Replacements in an antibody Fv against a Streptococcus protein

The target was a Streptococcus protein annotated as "Signal peptide", of which this sequence may be one domain: MQGYTVGTQAEVGAIICWTDPDSYGHVAYVTAVSVSGEIQVLESNYGDKQWIDNYRGWFDPTNSQTAGTVSYIYPTTY

The modelled site combined short strand segments with loops bearing aromatic, polar and charged side chains. The binder, an antibody Fv, began as: VH: EVKLVESGGGLVKPGGSLKLSCTASGITVSLYRMSWVRQIPEKRLEWVASINMVGQTAYPDSVKGRFTISRDNVRNILYLQMSSLRSEDTALYYCARGVSMDYWGQGTLVTVSS VL: DIVMTQAAFSNPVTLGTSASISCRSTKSVFTFYGITMLYWYLQKPGQSPQLLIYQASNRASGVPDRFSSSGSGTDFTLRISRVEAEDVGVYYCAQDDQGPVTFGGGTKLEIK

Predicted complex (target, then binder):
């Protein structure tokens, strides 16, 4: 089982994860990171449409209305 | 500098078909949600199609099954294929960038008339 | 589908005073993790629409701070302080529910 690393630093191309013990959590694909720690992501609304989009623009993923603890899965490890 | 230029409008008979193009510069269309919005001059705006970064498409019921949004990522062109055209499809057609529609072209006029 | 309603004309205003433009929806505008998908556009005579406000309250790049927006749920207001002659045009609200996107009928700003 190889091919990815988990961490706490945002990177373009990483999968951000909000882990909440009372839910299935939430994931998004990071498309941009600012020097202030804000990000932009592509994510699905898990409602009936499941449309993927940049809904939030720039936001702070650790101070948002998304429940859970933030971590990242990085796409490639060197 | 972002620039969107629509083309391909014209006069067409009811039941006919037309393919619109939106040529983009200063952006890569596949990196944004792109949309088509139409307007009867100085009247309401009506959204008619969107395509997102992953190729999902959406349409209102008024055009679903008749209009198809697509893109050519190599040429950086957004398309709207229109078929089974009706007189109520007569409008100025804009392409627009992004969820917020922060850039619009100047529009291309489609006239559906017998 | 959600219907966005605007009066066709604003109350006429004197240059340098304030104007308000209302937008109402038939049901709550889509909110994604606290972000409301409500937009305001201005169409000046002979021009394409231009973005003024995104996500209910954020001014688009280059939009003067005399434009502001407030509201939530079904009732939204665009305010223009110190109205200038260049503000003449039709103001549209729009909501985005992941397709459909629906626009209000537009409100024409009138100057006395």

Numbering is sequential along each chain, and "heavy" and "light" mark binder residues. All structures and binding effects are computed estimates that would have to be confirmed by experiment. Each candidate was made from, and compared with, the incumbent, the best design so far.

(1) Light Y33->D/light D97->Y ranked far lower than the starting design. Light Y33 had rested against target H26, R56, Q65 and T66, while light D97 had formed a salt bridge with target K49. No reliable pose emerged, and either the lost ring or the lost charge pair could have been responsible.

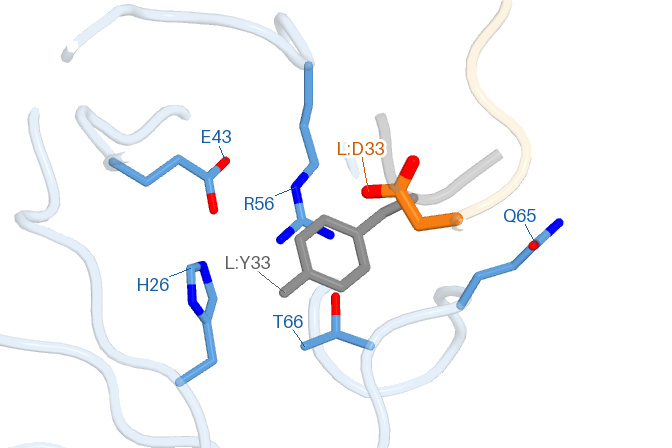
Light Y33->D is overlaid on the incumbent's pose near target H26, R56, Q65 and T66, with the old side chain gray, the new one orange and target residues blue. The close-ups each come from a single predicted structure, whose polar contacts are dashed; some don't hold up in repeat predictions, and the text doesn't count them.

(2) Heavy N52->Y/light I35->F came out far behind in the prediction. Heavy N52 had touched target W51 and hydrogen-bonded to the target I52 backbone, and light I35 had lain against target R56. The larger rings may have crowded these sites, but the complex was too uncertain to show it.

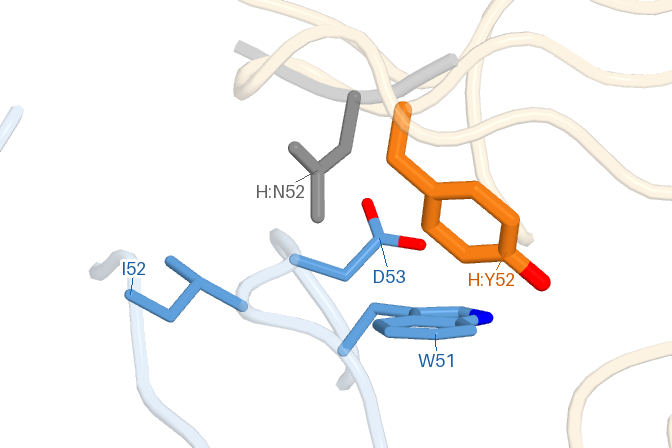
Heavy N52->Y is shown with target W51, I52 and D53.

(3) Computed binding went down sharply with heavy R33->L. This CDR-H1 arginine had formed a salt bridge with target D53, and without it the Fv could not be placed reliably. Leucine is shorter and uncharged, so this single replacement suggested that the charge pair anchored the interface.

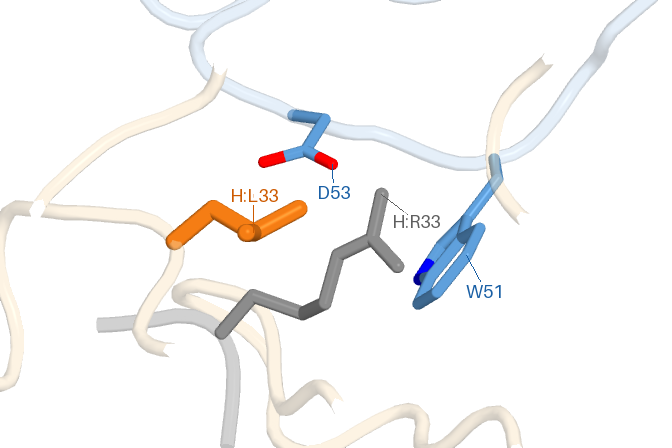
Heavy R33->L appears beside target W51 and D53.

(4) Heavy R33->T/light Y33->L/light G34->N/light Q98->E was a much poorer predicted binder. It removed the partner of target D53 and the ring beside target H26, enlarged a glycine near target Q65, and put an acid where glutamine had hydrogen-bonded to target N45. The pose was unresolved, and the four effects could not be separated.

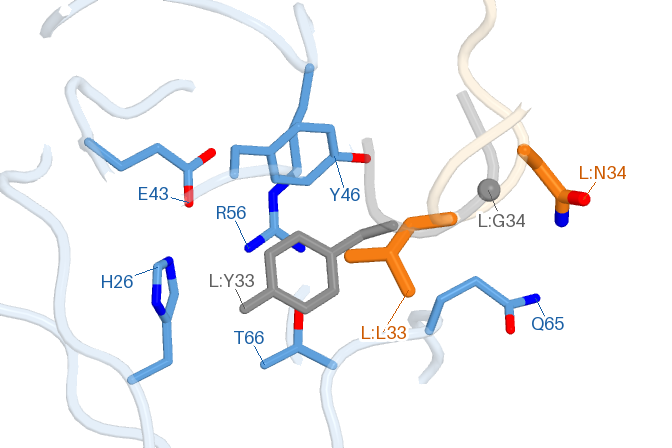
Light Y33->L/light G34->N is shown near target H26, R56, Q65 and T66.

(5) Heavy T57->V/light F30->G/light Y33->R/light I35->Y ranked lower. Heavy T57 had only grazed target W51, whereas light F30 had met target Y55, and light Y33 and I35 had both met target R56. Losing rings or bringing two arginines together may have hurt, although no dependable pose was available to check.

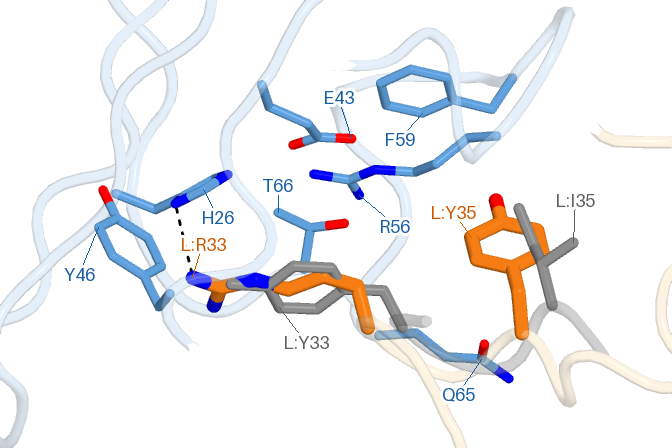
Light Y33->R/light I35->Y appears with target H26, R56, F59 and T66.

(6) Heavy V99->I ranked higher and became the incumbent. Isoleucine, one carbon larger, kept this CDR-H3 position against target D53 and also reached target Y55. Elsewhere, light F32 gained contact with target S44, light F30 left target Y55, and light Q98 lost its hydrogen bond to target N45. The added nonpolar contact with the tyrosine plausibly outweighed those losses.

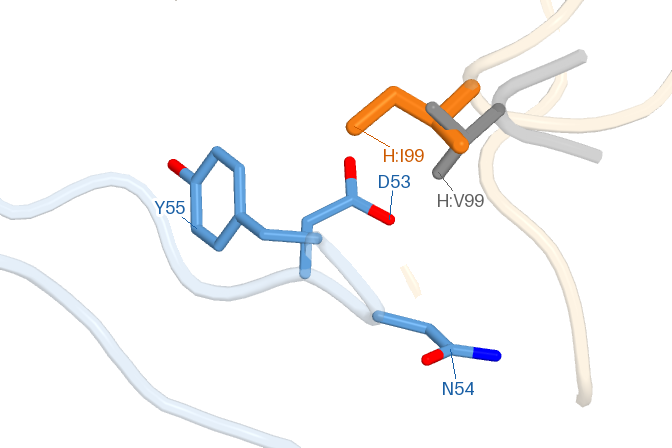
Heavy V99->I is shown with target D53, N54 and Y55.

(7) With heavy Q56->F/light F32->Y, computed binding fell steeply. Heavy Q56 had hydrogen-bonded to the backbone of target Q50 and I52, which a phenylalanine side chain cannot do. Light F32 had nestled among target E43, S44, N45, Y55 and R56, perhaps leaving no room for a hydroxyl. The new contacts could not be assigned.

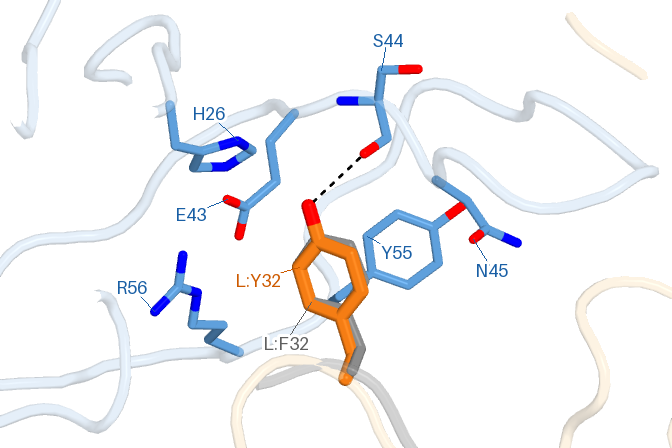
Light F32->Y appears among target E43, S44, N45, Y55 and R56.

(8) Heavy N52->R/light Y33->D ranked far lower. It replaced the small amide bonded to the target I52 backbone and a tyrosine that, in this incumbent, hydrogen-bonded to target H26. Burying new charges at these sites could be costly, though the modelled arrangement was unreliable.

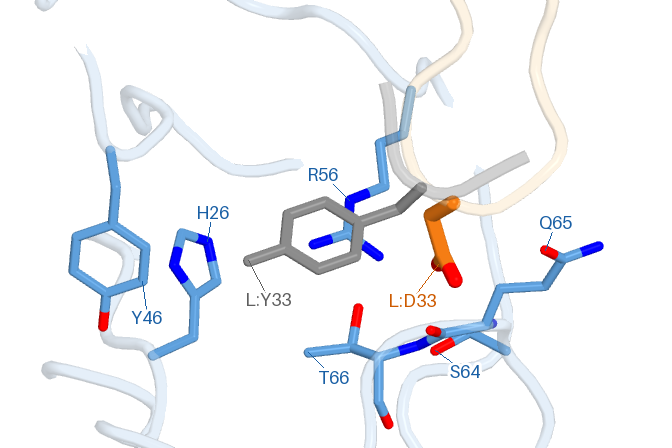
Light Y33->D is overlaid on the incumbent's pose near target H26, R56 and T66.

(9) Light Q55->Y was a far poorer predicted binder. The tyrosine preserved the CDR-L2 hydrogen bond to the target Y55 backbone, but the pose shifted and light G99 lost its backbone hydrogen bond to target K49. Accommodating the ring probably displaced the Fv.

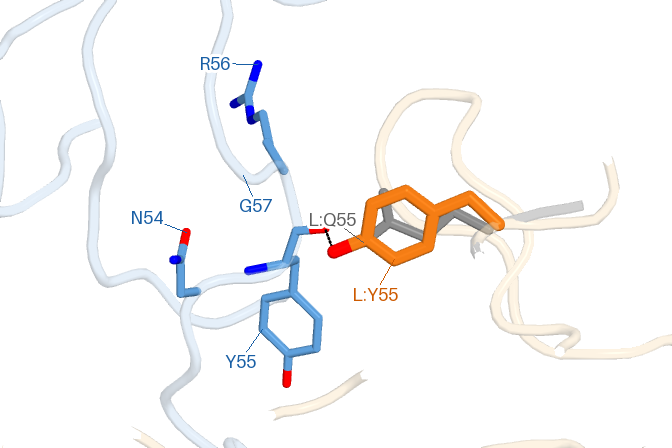
Light Q55->Y is shown with target N54, Y55, R56 and G57.

(10) The prediction put heavy R33->H/light G34->N far behind. No settled pose remained. Histidine is shorter than arginine and mostly neutral, so it probably could not sustain the salt bridge to target D53. Light G34 had only brushed target Q65, but a cost from replacing it could not be excluded.

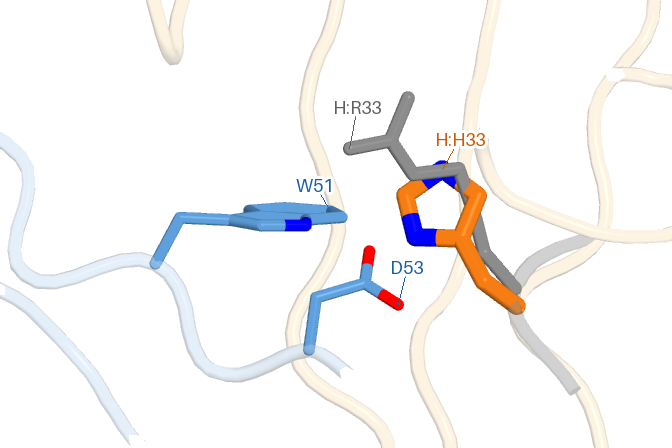
Heavy R33->H is superimposed on the incumbent's pose beside target W51 and D53.

(11) Light Y33->W sent computed binding sharply down. Tyrosine had hydrogen-bonded to target H26 and lain against target R56 and T66, whereas tryptophan gave no trustworthy complex. The larger ring, lacking the hydroxyl, apparently did not suit these surroundings.

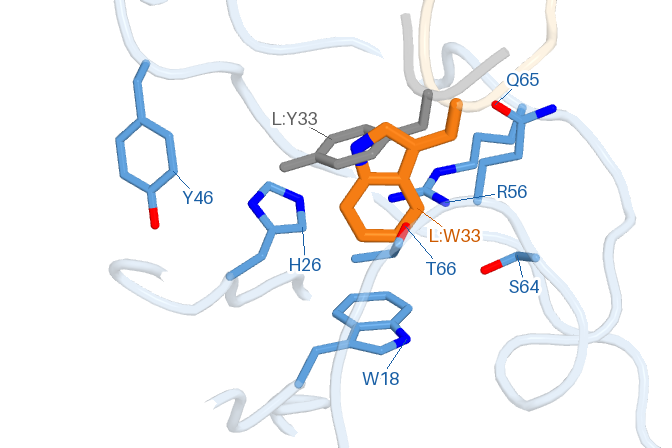
Light Y33->W is overlaid on the incumbent's pose near target H26, Y46, R56 and T66.

(12) Heavy S50->N/light F32->L ranked much lower. Heavy S50 had sat against target W51, and light F32 had spanned target E43 to N45, Y55 and R56. Asparagine may have crowded the first site, or leucine may have filled the second less well than a flat ring; the uncertain pose left both possibilities open.

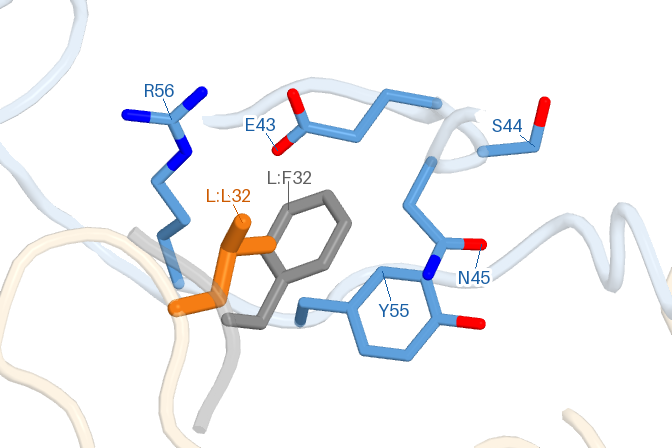
Light F32->L is superimposed on the incumbent's pose among target E43, N45, Y55 and R56.

(13) Heavy Q56->W/light I35->Q came out far behind in the prediction. Its placement was doubtful, but tryptophan was unlikely to reproduce the glutamine's bonds to the target Q50 and I52 backbone, since an amide can both donate and accept. The light-chain replacement also put a polar group where isoleucine had met target R56.

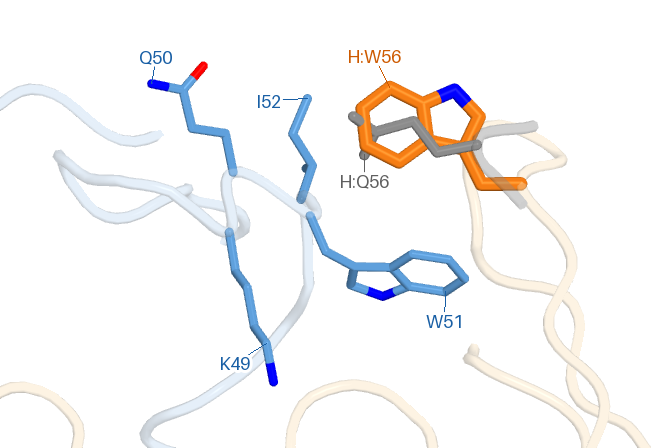
Heavy Q56->W appears with target K49, Q50, W51 and I52.

(14) Heavy Y32->D/light Y33->W/light M37->F/light Q98->G was a better predicted binder, and all four replacements were carried forward. Light W33 lay against target H26, R56, Q65 and T66, hydrogen-bonding to target E43 instead of H26. Light F37 kept the contact with target Y55, and heavy position 32 made no steady contact before or after. Light G98 traded the glutamine's contacts with target K49, W51 and Y55 for a backbone hydrogen bond to target N45. Light F32 also reached target Y46, while light G99 lost its bond to target K49. Because light Y33->W alone had ranked far lower, its effect evidently depended on its companions, perhaps because the glycine let the light-chain loops settle differently.

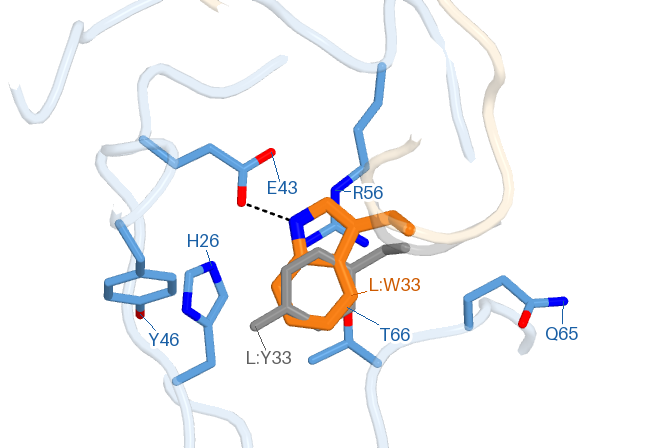
Light Y33->W is shown with target H26, E43, R56, Q65 and T66.

(15) Computed binding dropped greatly with heavy S50->A/heavy N52->L/heavy M53->R/light G34->R. Heavy A50 scarcely reached target W51, and heavy L52 touched it but lacked the bond to the target I52 backbone. The unchanged heavy Q56 lost both backbone bonds and its contact with target W51. New contacts, from heavy R53 to target T31, heavy R33 to target W51 and light R34 to target Q65, seemingly could not offset the disrupted hydrogen bonding.

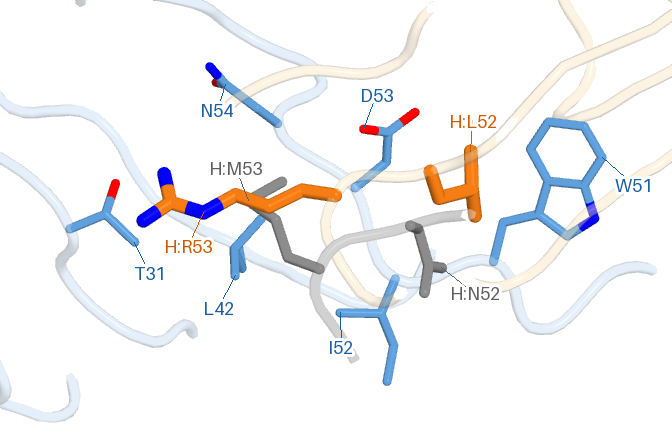
Heavy N52->L/heavy M53->R appears near target T31, L42, W51 and I52.

(16) Heavy M53->I/light F32->Y/light F37->L/light G98->E ranked lower. Heavy I53 kept target L42 but not D53, and light L37 still met target Y55. Light Y32, however, gave up the phenylalanine's broad contacts and only skimmed target G47. Light E98 lost the bond to target N45 and lay near target D48, while heavy D32 came close to target D53. Light W33 settled against target E43 and Y55, losing its hydrogen bond and its contact with target Q65. The displaced ring and repulsion between acids were plausible causes.

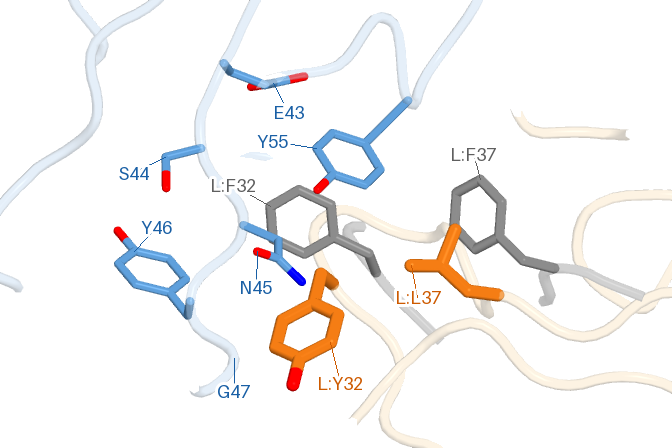
Light F32->Y/light F37->L is shown with target E43, N45, Y46, G47 and Y55.

(17) Heavy M53->V/heavy S100->N came out ahead in the prediction and became the incumbent. Valine retained the methionine's nonpolar contact with target L42 but no longer reached target D53. Neither side chain at heavy position 100 touched the target consistently, so the contacts did not explain the gain.

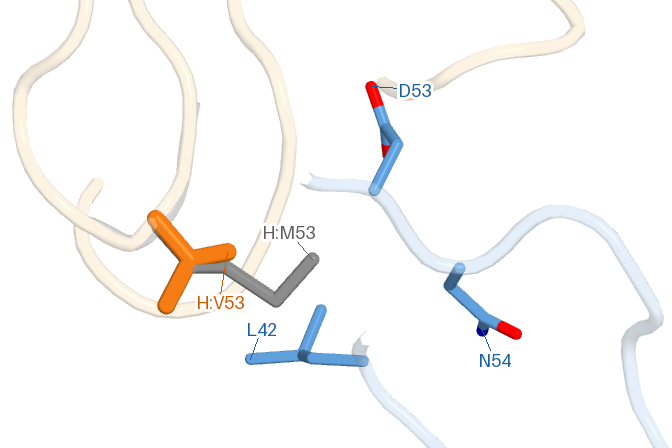
Heavy M53->V appears beside target L42, D53 and N54.

Candidate 17 was the best design overall, ranking far higher than the start, with moderate confidence in its predicted interface. It carried heavy Y32->D/M53->V/V99->I/S100->N and light Y33->W/M37->F/Q98->G.

Final sequence: VH: EVKLVESGGGLVKPGGSLKLSCTASGITVSLDRMSWVRQIPEKRLEWVASINVVGQTAYPDSVKGRFTISRDNVRNILYLQMSSLRSEDTALYYCARGINMDYWGQGTLVTVSS VL: DIVMTQAAFSNPVTLGTSASISCRSTKSVFTFWGITFLYWYLQKPGQSPQLLIYQASNRASGVPDRFSSSGSGTDFTLRISRVEAEDVGVYYCAQDDGGPVTFGGGTKLEIK

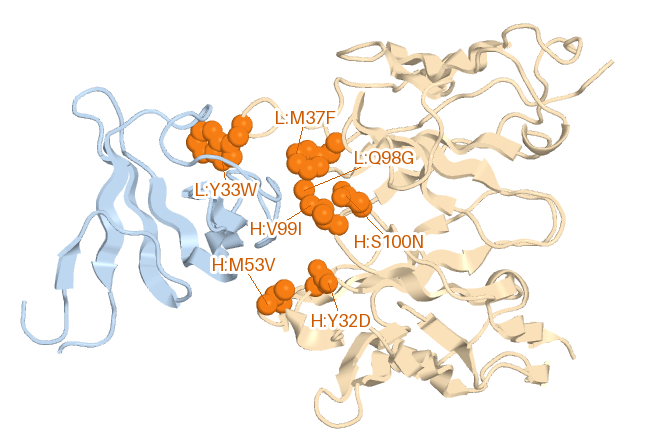
The final complex is shown with the target pale blue, the binder pale orange and side chains that differ from the start as orange spheres.

The predictions favored a binder that combined a charge pair, backbone hydrogen bonds and aromatic contacts. On the heavy chain, this meant R33 opposite target D53, the amides N52 and Q56 along the backbone of target Q50 to I52, a nonpolar residue at position 53 against target L42, and I99 reaching target Y55. On the light chain, it meant F32 between target E43, N45 and Y55, Q55 at the target Y55 backbone, and a ring at position 33 beside target H26 and R56. Tryptophan was favored there only alongside light F37, light G98 and heavy D32, whose separate contributions were untested.

The predictions argued most directly against removing the charge of heavy R33 or replacing light Q55 with a bulky ring. Combined replacements also suggested avoiding the loss of the heavy N52 and Q56 amides, tyrosine or leucine at light position 32, and acids placed close to target D48 or D53.